# Side-chain replacements in an antibody Fv against a ribosome-associated protein

This site on a ribosome-associated protein from Betaproteobacteria posed a mixed chemical problem. A binder had to satisfy backbone groups along a strand, cover the isoleucines and threonines of that strand and a nearby helix, and accommodate charged residues around them.

Target sequence: MSIVIEVRGDHIQLDQALKTTGLCHSGGFAHAEIEAGRVEVDGSVELRKRAKLRPGQRIAYGGETIELVAPKAS

Starting Fv: VH: QVQLVQSGAEVKKPGSSVKVSCKASGGTSGYDASSWVRQAPGQGLEYLGWIVVDFNVYKYNEKFKGRVTITADKSTSTAYMELSSLRSEDTAVYYCARGFHSDYFIRQLKYWGQGTMVTVSS VL: DVVMTQSPLSLPVTLGQPASISCRSSQSLERYYGNYNLYWFQQRPGQSPRRLIYKVSNRDSGVPDRFSGSGSGTDFTLKISRVEAEDVGVYYCMQALRAPYTFGQGTKLEIK

A model of the two together, with the target as the first chain:
């Protein structure tokens, strides 16, 4: 089952997504994992540690999936 | 330190919903993770899901098939767990638990509320 | 689901003696290099659970140093070097690698 991030602004950065879900314990660790090619976005390896991600996108890392969604109205 | 105070015990009929509150006081604010765990009478612990309060990042246990919703109100430092379409097997003590900011997994489930008994009976 | 299996399920211990609780997972709990997502909780009679140990071996503040955790891969152990009366309760291991996060069945520690 997927972890869900409700993206409150225009986007969330990939490193922030990995930190806020707790899959990475620090920003430095998240950057190292991204640069090592261990993180996929929408099925493709993503190497940009601060990639801007938006509702509808999906992150795969460490056997978990993160779904980015729009906030619910009201 | 952090104190978590939950809403009072509830008796519910099958098919209804329950919403348990968990108010945090006395601690530092931050990126707290709020988790929910239940314990049926005489049984072990079962994880329901979690939310990171400030970022609205959440994960629910698929066993509940969308019956669980975990939310938070930062302005009152209160987290909520709502369980819908209640069944008799949902009878349990429901606990909230929170962790401090940073190392999200490392800090989860550090502070626990007192528990809220939810009884589902006809 | 990751299945967490504890043994023993019942653990009568003489005061002052050591106790050891085993926890085995159905798959490795390593997410990344040497980091195992295994946690230990204590639930005293009539109380909420209390976290004792996070990430295999790290004691929470306020947890007596007679508690220690060890293990790797799929095999983990909680040890109490000298059991005291206040240690009575049920002990749970938990994995937080893969959802749904799951607890072991619990080990009831009693003073005999």
């Amino acid at each position: 089952m997927s972890i869900v991030i409700e993206v409150r602004g225009d986007h969330i950065q990939l490193d922030q997504a990995l930190k806020t879900t707790g899959l990475c314990h620090s920003g430095g660790f998240a950057h190292a994992e991204i640069e090592a090619g261990r993180v996929e976005v929408d099925g493709s390896v993503e190497l940009r540690k601060r990639a801007k991600l938006r509702p509808g996108q999906r992150i795969a890392y460490g056997g978990e999936t993160i779904e980015l969604v729009a906030p619910k109205a009201s | 330190q952090v104190q978590l105070v939950q809403s009072g015990a509830e008796v519910k009929k099958p098919g209804s919903s329950v919403k348990v509150s968990c108010k945090a006081s006395g601690g530092t604010s931050g990126y707290d993770a709020s988790s929910w765990v239940r314990q049926a009478p005489g049984q072990g612990l079962e994880y329901l899901g979690w939310i990171v309060v400030d970022f609205n990042v959440y994960k629910y246990n698929e066993k509940f098939k969308g019956r669980v919703t975990i939310t938070a109100d930062k302005s009152t430092s209160t987290a909520y767990m709502e369980l819908s379409s209640l069944r008799s097997e949902d009878t349990a003590v429901y606990y909230c638990a929170r962790g401090f900011h940073s190392d999200y997994f490392i800090r989860q489930l550090k502070y626990w509320g007192q528990g809220t008994m939810v009884t589902v009976s006809s | 689901d990751v299945v967490m299996t504890q043994s023993p399920l019942s653990l009568p211990v003489t005061l002052g003696q050591p106790a050891s609780i085993s926890c085995r997972s159905s798959q490795s709990l390593e997410r990344y290099y040497g980091n195992y997502n295994l946690y230990w909780f204590q639930q005293r009679p009539g109380q909420s659970p209390r976290r004792l140990i996070y990430k295999v071996s790290n004691r929470d503040s306020g947890v007596p140093d007679r508690f220690s955790g060890s293990g790797s891969g799929t095999d983990f152990t909680l040890k109490i070097s000298r059991v005291e009366a206040e240690d009575v309760g049920v002990y749970y291991c938990m994995q937080a690698l893969r959802a749904p996060y799951t607890f072991g069945q619990g080990t009831k520690l009693e003073i005999k």

All structures and outcomes described here were computed, and none was measured. Binder residues carry H: (heavy chain) or L: (light chain), and target residues have no prefix. Numbering runs sequentially along each chain.

In the starting model, CDR-H2 lay along the target strand, with H:Asn56 and H:Tyr58 pairing backbone to backbone with Glu6 and Val4. CDR-H3 and the light chain met the neighbouring loops. Each round was built on and compared with the working design, the best one so far.

1. L:tyrosine 32 to leucine was paired with L:tyrosine 101 to asparagine. The first ring, in CDR-L1, had rested against His25 and Phe29, while the second, in CDR-L3, had no stable contact. The variant was predicted to bind about as tightly as the working design and was not kept. L:Leu32 touched Glu33 instead, and H:Phe105 left Gly22, suggesting that those original contacts were replaceable.

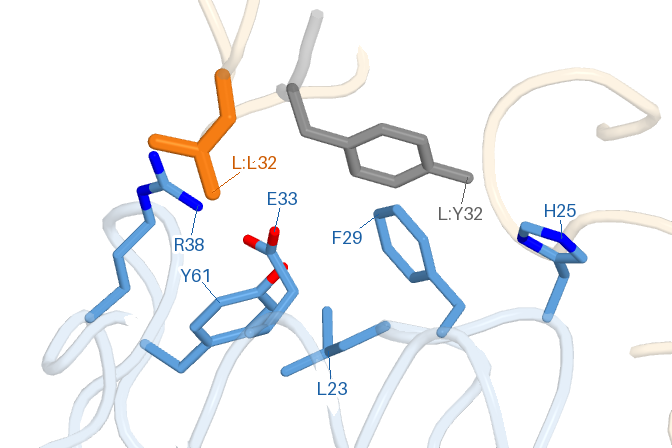
L:tyrosine 32 to leucine, with the old side chain gray, the new one orange, and target residues including His25, Phe29 and Glu33 blue. Here and below, any dashes link polar atoms that lie close in one sampled model; the text goes by what most predictions agree on, which may be fewer bonds.

2. CDR-H2 received H:valine 52 to leucine and H:valine 57 to asparagine. H:Val52 had only grazed Thr20, whereas H:Val57 sat against Ile5, Thr20 and Thr21. Predicted binding worsened sharply, and the pair was discarded. No reliable pose emerged. Burying a polar amide between strand and helix may have been costly, though the larger leucine could also have interfered.

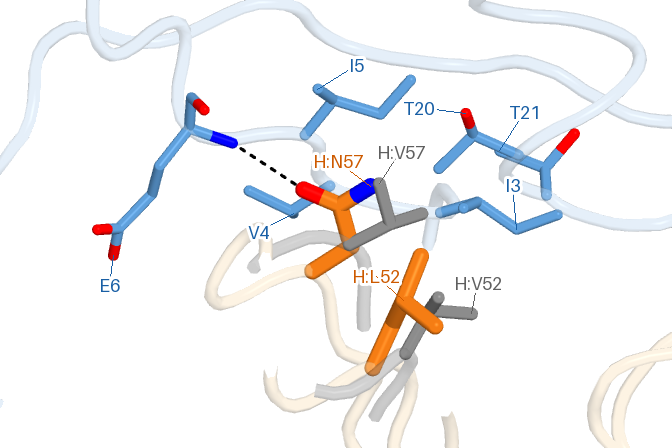
H:valine 57 to asparagine and H:valine 52 to leucine, with target Ile5, Thr20 and Thr21.

3. H:phenylalanine 55 to serine removed a ring from Thr20, and H:valine 57 to serine shortened the side chain lying against Ile5 and both threonines. Modelled binding was weaker, so the working design stood. H:Ser55 still touched Thr20 and hydrogen-bonded to it, but H:Ser57 retained only Ile5. The new bond apparently did not repay the lost nonpolar packing.

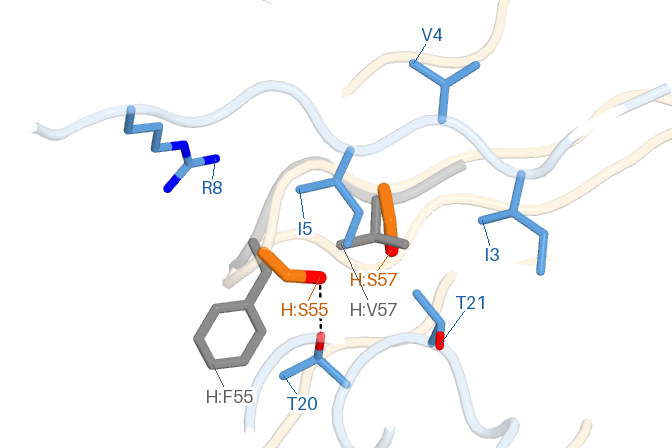
H:phenylalanine 55 to serine and H:valine 57 to serine, with target Ile5, Thr20 and Thr21.

4. H:glycine 99 to glutamate came with L:arginine 31 to glycine. The CDR-H3 glycine had no lasting contact, while the arginine lay against Leu23 and hydrogen-bonded to the Gly62 backbone. The pair badly hurt predicted binding and was dropped. The complex could not be modelled with confidence, leaving either the lost arginine or a disturbed CDR-H3 as a plausible cause.

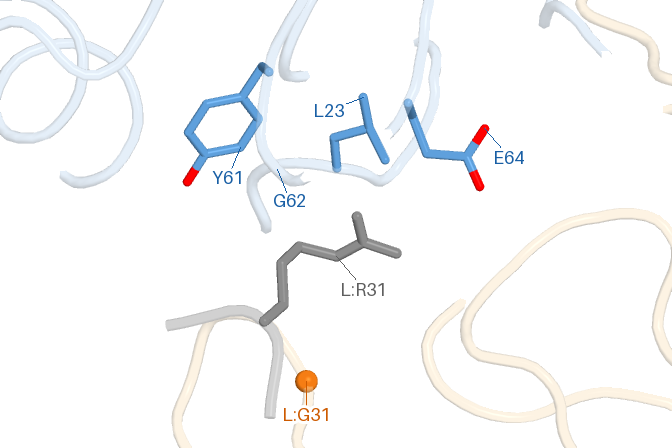
L:arginine 31 to glycine, with target Leu23, Tyr61, Gly62 and Glu64.

5. CDR-L1 took L:tyrosine 32 to tryptophan and L:tyrosine 33 to aspartate. Only the first tyrosine had consistently touched the target, at His25 and Phe29. These replacements were predicted to strengthen binding and entered the working design. L:Trp32 settled against Tyr61 and Gly62, while H:Phe105 lost Gly22. The broad indole may have suited that surface, but its effect could not be separated from the aspartate's.

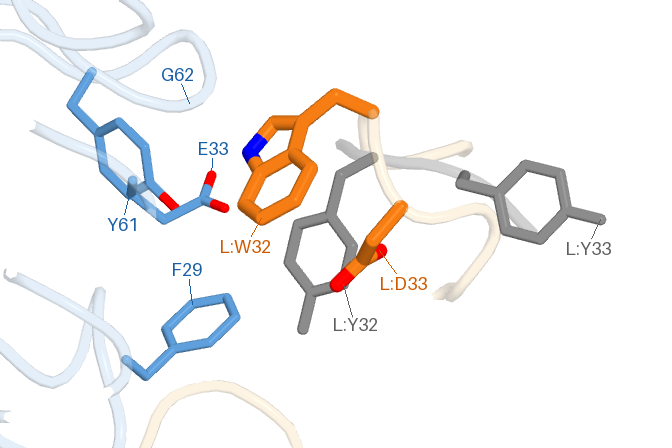
L:tyrosine 32 to tryptophan and L:tyrosine 33 to aspartate, with the old binder overlaid on the new pose beside target Phe29, Tyr61 and Gly62.

6. H:isoleucine 106 to tyrosine, in CDR-H3, accompanied L:alanine 99 to serine, in CDR-L3. The old residues had just brushed Gly22 and Glu64, respectively. The modelled interface bound better, and both were kept. L:Ser99 hydrogen-bonded to Glu64, H:Tyr106 still only skimmed Gly22, and H:Asn56 lost its backbone bond to Glu6. Pairing a hydroxyl with the carboxylate seemed the likeliest benefit, although it was not tested alone.

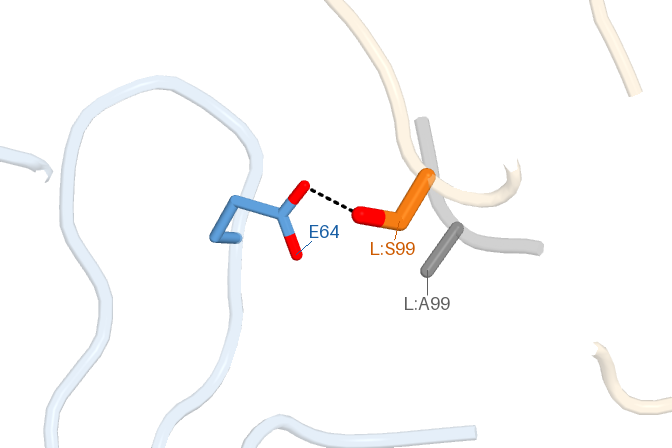
L:alanine 99 to serine, with target Glu64.

7. L:tryptophan 32 to serine was combined with L:proline 100 to glutamine. The indole had by then covered Phe29, Tyr61 and Gly62 and hydrogen-bonded to Tyr61; the proline had no regular partner. This variant was predicted to bind more tightly and became the working design. Neither new residue held a target contact, but the backbone bond between H:Asn56 and Glu6 returned. Local contacts did not explain the gain.

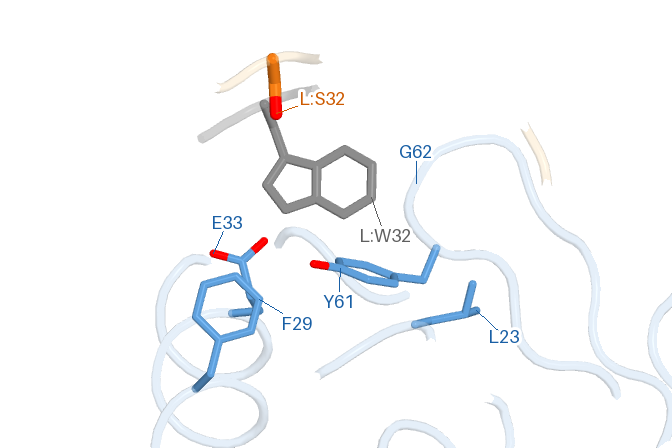
L:tryptophan 32 to serine, with target Phe29, Tyr61 and Gly62.

8. This round combined H:valine 53 to isoleucine, H:valine 57 to alanine and H:arginine 107 to phenylalanine. Only H:Val57 had been steadily engaged, with Ile5, Thr20 and Thr21. Computed binding worsened greatly, and none was retained. H:Ala57 scarcely reached Val4, Ile5 and Thr21, H:Ile53 grazed Arg8, and H:Phe107 found no partner. Elsewhere, H:Phe105 regained Gly22, but H:Tyr31 left Thr20 and H:Glu62 lost its bond to Met1. Alanine probably underfilled the valine's space, though the other replacements may have contributed.

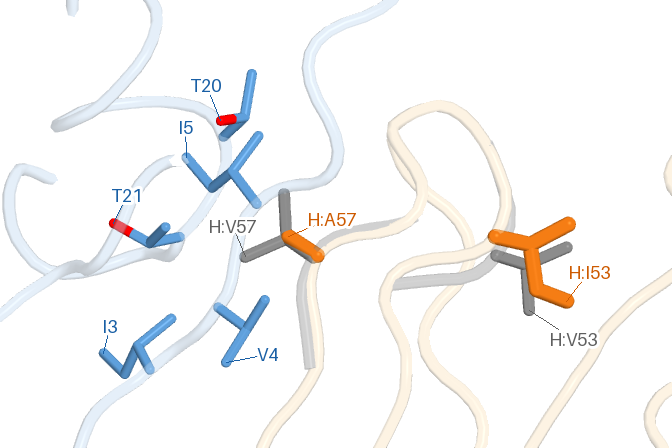
H:valine 57 to alanine and H:valine 53 to isoleucine, with target Val4, Ile5, Thr20 and Thr21.

9. CDR-H3 received H:serine 102 to aspartate, H:arginine 107 to glycine and H:glutamine 108 to glutamate. Their only contact had been the serine's light touch on His25. Predicted binding was weaker than that of the working design, which stayed. None of the new residues engaged the target, and H:Tyr58 lost its hydrogen bond to Glu6. Added negative charge or a looser loop might have acted indirectly.

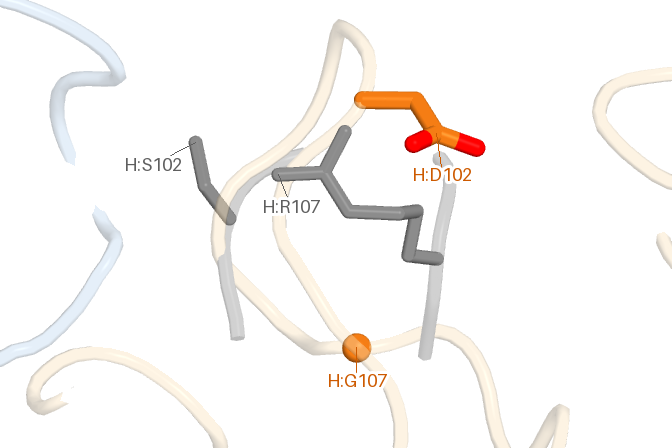
H:serine 102 to aspartate and H:arginine 107 to glycine, with the old binder overlaid on the new pose and no target residue near enough to draw.

10. H:asparagine 56 to glycine joined H:serine 102 to aspartate and L:asparagine 37 to leucine. H:Asn56 had both packed and backbone-paired with Glu6, H:Ser102 had grazed His25, and L:Asn37 had no stable contact. The set helped predicted binding and was carried forward. H:Gly56 kept the backbone bond, while the other two held no contact. The H:Val53 backbone bonded to Arg8, H:Phe105 met Gly22 and L:Ser32 met Phe29, although H:Tyr31 left Lys19 and Thr20 and H:Tyr58 lost its Glu6 bond. Glycine may have let CDR-H2 settle differently along the strand.

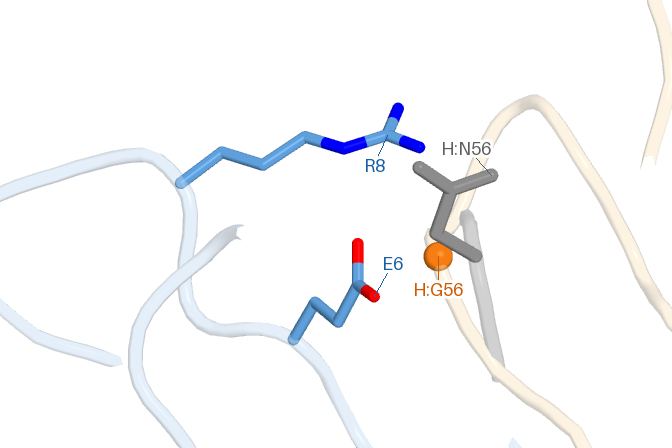
H:asparagine 56 to glycine, with target Glu6 and Arg8.

11. H:phenylalanine 55 to tyrosine and H:valine 57 to leucine enlarged two residues resting on Thr20, the valine also touching Ile5 and Thr21. The pair was predicted to weaken binding and was set aside. Those contacts all survived, and H:Leu57 added Ile3, L:Arg31 reached His25, and L:Arg98 lay against Glu64. The contacts therefore did not explain the loss; crowding or a poorly accommodated hydroxyl was possible.

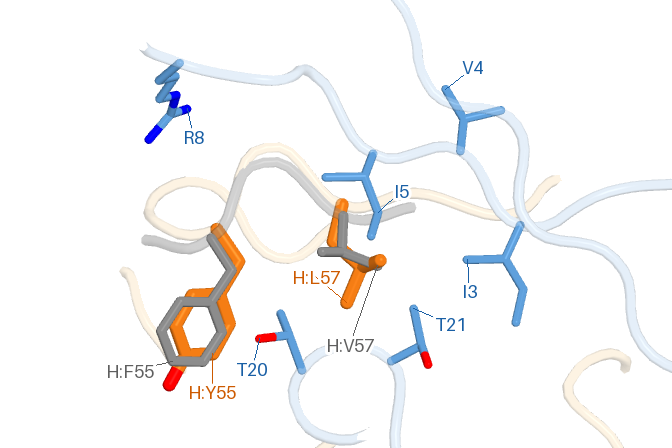
H:valine 57 to leucine and H:phenylalanine 55 to tyrosine, with target Ile3, Ile5, Thr20 and Thr21.

12. The replacements were H:aspartate 54 to glutamate, H:lysine 59 to glutamine and L:aspartate 33 to lysine. H:Asp54 had bonded through its backbone to Arg8, and L:Asp33 had touched His25. H:Lys59 had lain against Met1 and Ile3, bonding to the Met1 backbone. The computed interface bound better, and all three were adopted. Both hydrogen bonds and the Ile3 contact persisted, while L:Lys33 left His25. H:Trp50 gained Thr21 and L:Arg98 gained Glu64 as H:Phe105 lost Gly22. A small repacking may have helped, but no single replacement could be credited.

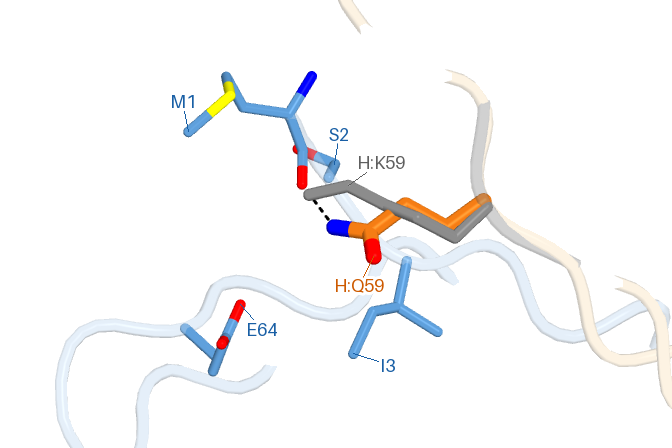
H:lysine 59 to glutamine, with target Met1, Ser2, Ile3 and Glu64.

13. H:valine 57 to asparagine was tried with H:glutamine 59 to proline. The valine had contacted Ile5, Thr20 and Thr21, and the glutamine Met1 and Ile3. The variant was predicted to bind far less tightly and was rejected. It gave no trustworthy pose, like the earlier H:Asn57 variant. That recurrence cast suspicion on the amide, although proline could also have distorted the strand pairing next door.

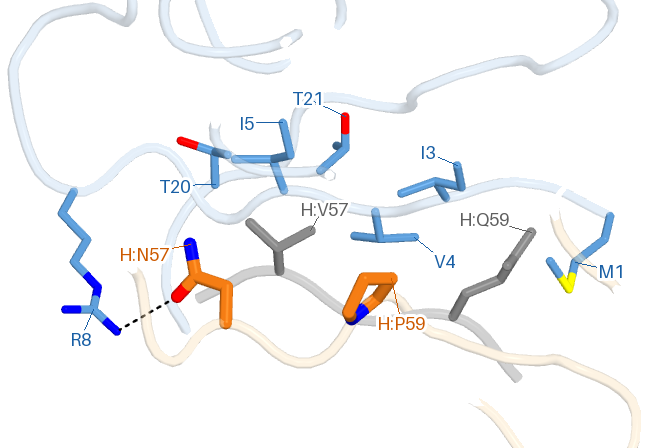
H:valine 57 to asparagine and H:glutamine 59 to proline, with target Met1, Ile3, Ile5, Thr20 and Thr21.

14. H:tryptophan 50 to serine came with H:tyrosine 104 to glutamine and H:arginine 107 to lysine. The tryptophan had covered Ile3 and Thr21, the tyrosine had touched His25, and the arginine had by then bonded to the Thr21 backbone. Predicted binding worsened severely, leaving the working design unchanged. All three positions lost their contacts, and H:Gln59 lost its bond to Met1. Removing two aromatic surfaces and a guanidinium group together probably stripped away too much support.

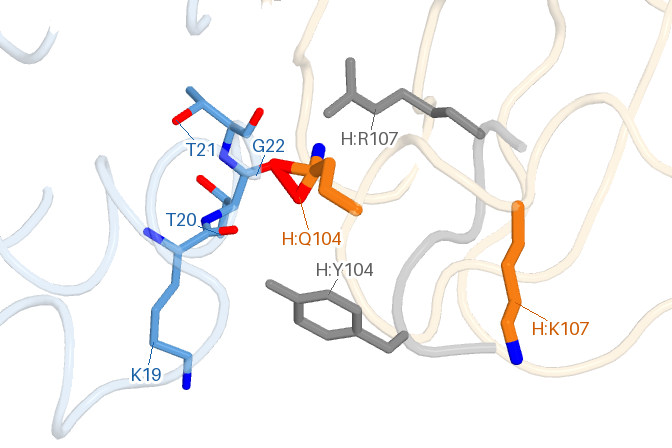
H:tyrosine 104 to glutamine and H:arginine 107 to lysine, with the old binder overlaid on the new pose beside target Lys19, Thr20, Thr21 and Gly22.

15. H:valine 57 to alanine, H:glutamine 59 to lysine and H:glutamine 108 to glycine were made together. H:Val57 had occupied its usual place against Ile5, Thr20 and Thr21, H:Gln59 had engaged Met1 and Ile3, and H:Gln108 had no firm contact. Modelled binding was weaker, and the set was not kept. H:Lys59 preserved the glutamine's contacts, but H:Ala57 made only glancing ones. H:Tyr60 gained Met1, H:Tyr106 lost a bond to the Thr20 backbone, and L:Arg98 shifted from Gly63 to Gly62. An undersized alanine was again a likely contributor.

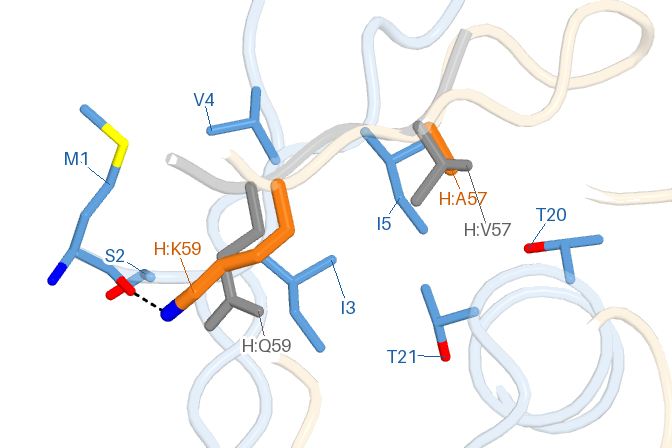
H:glutamine 59 to lysine and H:valine 57 to alanine, with target Met1, Ile3, Ile5, Thr20 and Thr21.

The best design came from round 12, having accumulated the replacements of rounds 5, 6, 7, 10 and 12. Its interface was modelled with confidence, and it was predicted to bind far better than the starting Fv.

Final Fv: VH: QVQLVQSGAEVKKPGSSVKVSCKASGGTSGYDASSWVRQAPGQGLEYLGWIVVEFGVYQYNEKFKGRVTITADKSTSTAYMELSSLRSEDTAVYYCARGFHDDYFYRQLKYWGQGTMVTVSS VL: DVVMTQSPLSLPVTLGQPASISCRSSQSLERSKGNYLLYWFQQRPGQSPRRLIYKVSNRDSGVPDRFSGSGSGTDFTLKISRVEAEDVGVYYCMQALRSQYTFGQGTKLEIK

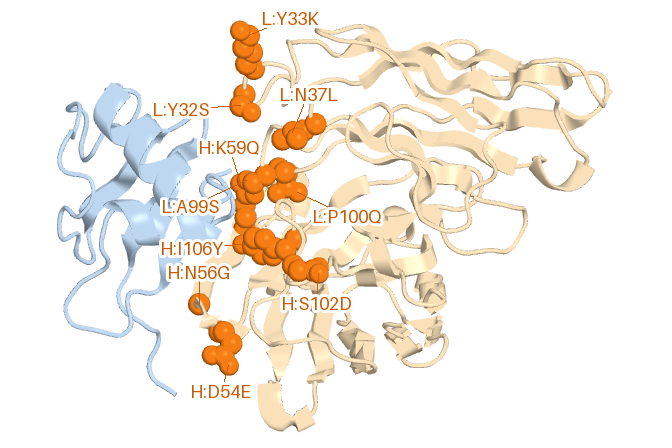
The whole final complex, with the target pale blue, the binder pale orange, and side chains that differ from the start as orange spheres.

The predictions favored a binder whose CDR-H2 paired with the target strand, through the backbones of H:Gly56 and H:Tyr58 at Glu6 and Val4, with further backbone bonds from H:Val53 and H:Glu54 to Arg8. Beside that pairing, they favored aromatic H:Trp50 and H:Phe55 and compact, branched H:Val57 over the patch formed by Ile3, Ile5, Thr20 and Thr21.

Around this core, the favored side chains were largely hydrogen-bond donors: H:Gln59 for the Met1 backbone, H:Tyr106 and H:Arg107 for the helix backbone, and L:Arg31 for the Leu23 backbone. Glu64 took a hydrogen bond from L:Ser99 and a salt bridge from L:Arg98. H:Tyr104 covered His25, while small L:Ser32 sufficed beside Phe29.

The clearest thing to avoid was replacing H:Val57. Every variant with a smaller, larger or more polar residue there was predicted to bind worse, although each carried other replacements too. With the same caveat, the predictions argued against giving up L:Arg31 or the rings of H:Trp50, H:Phe55 and H:Tyr104.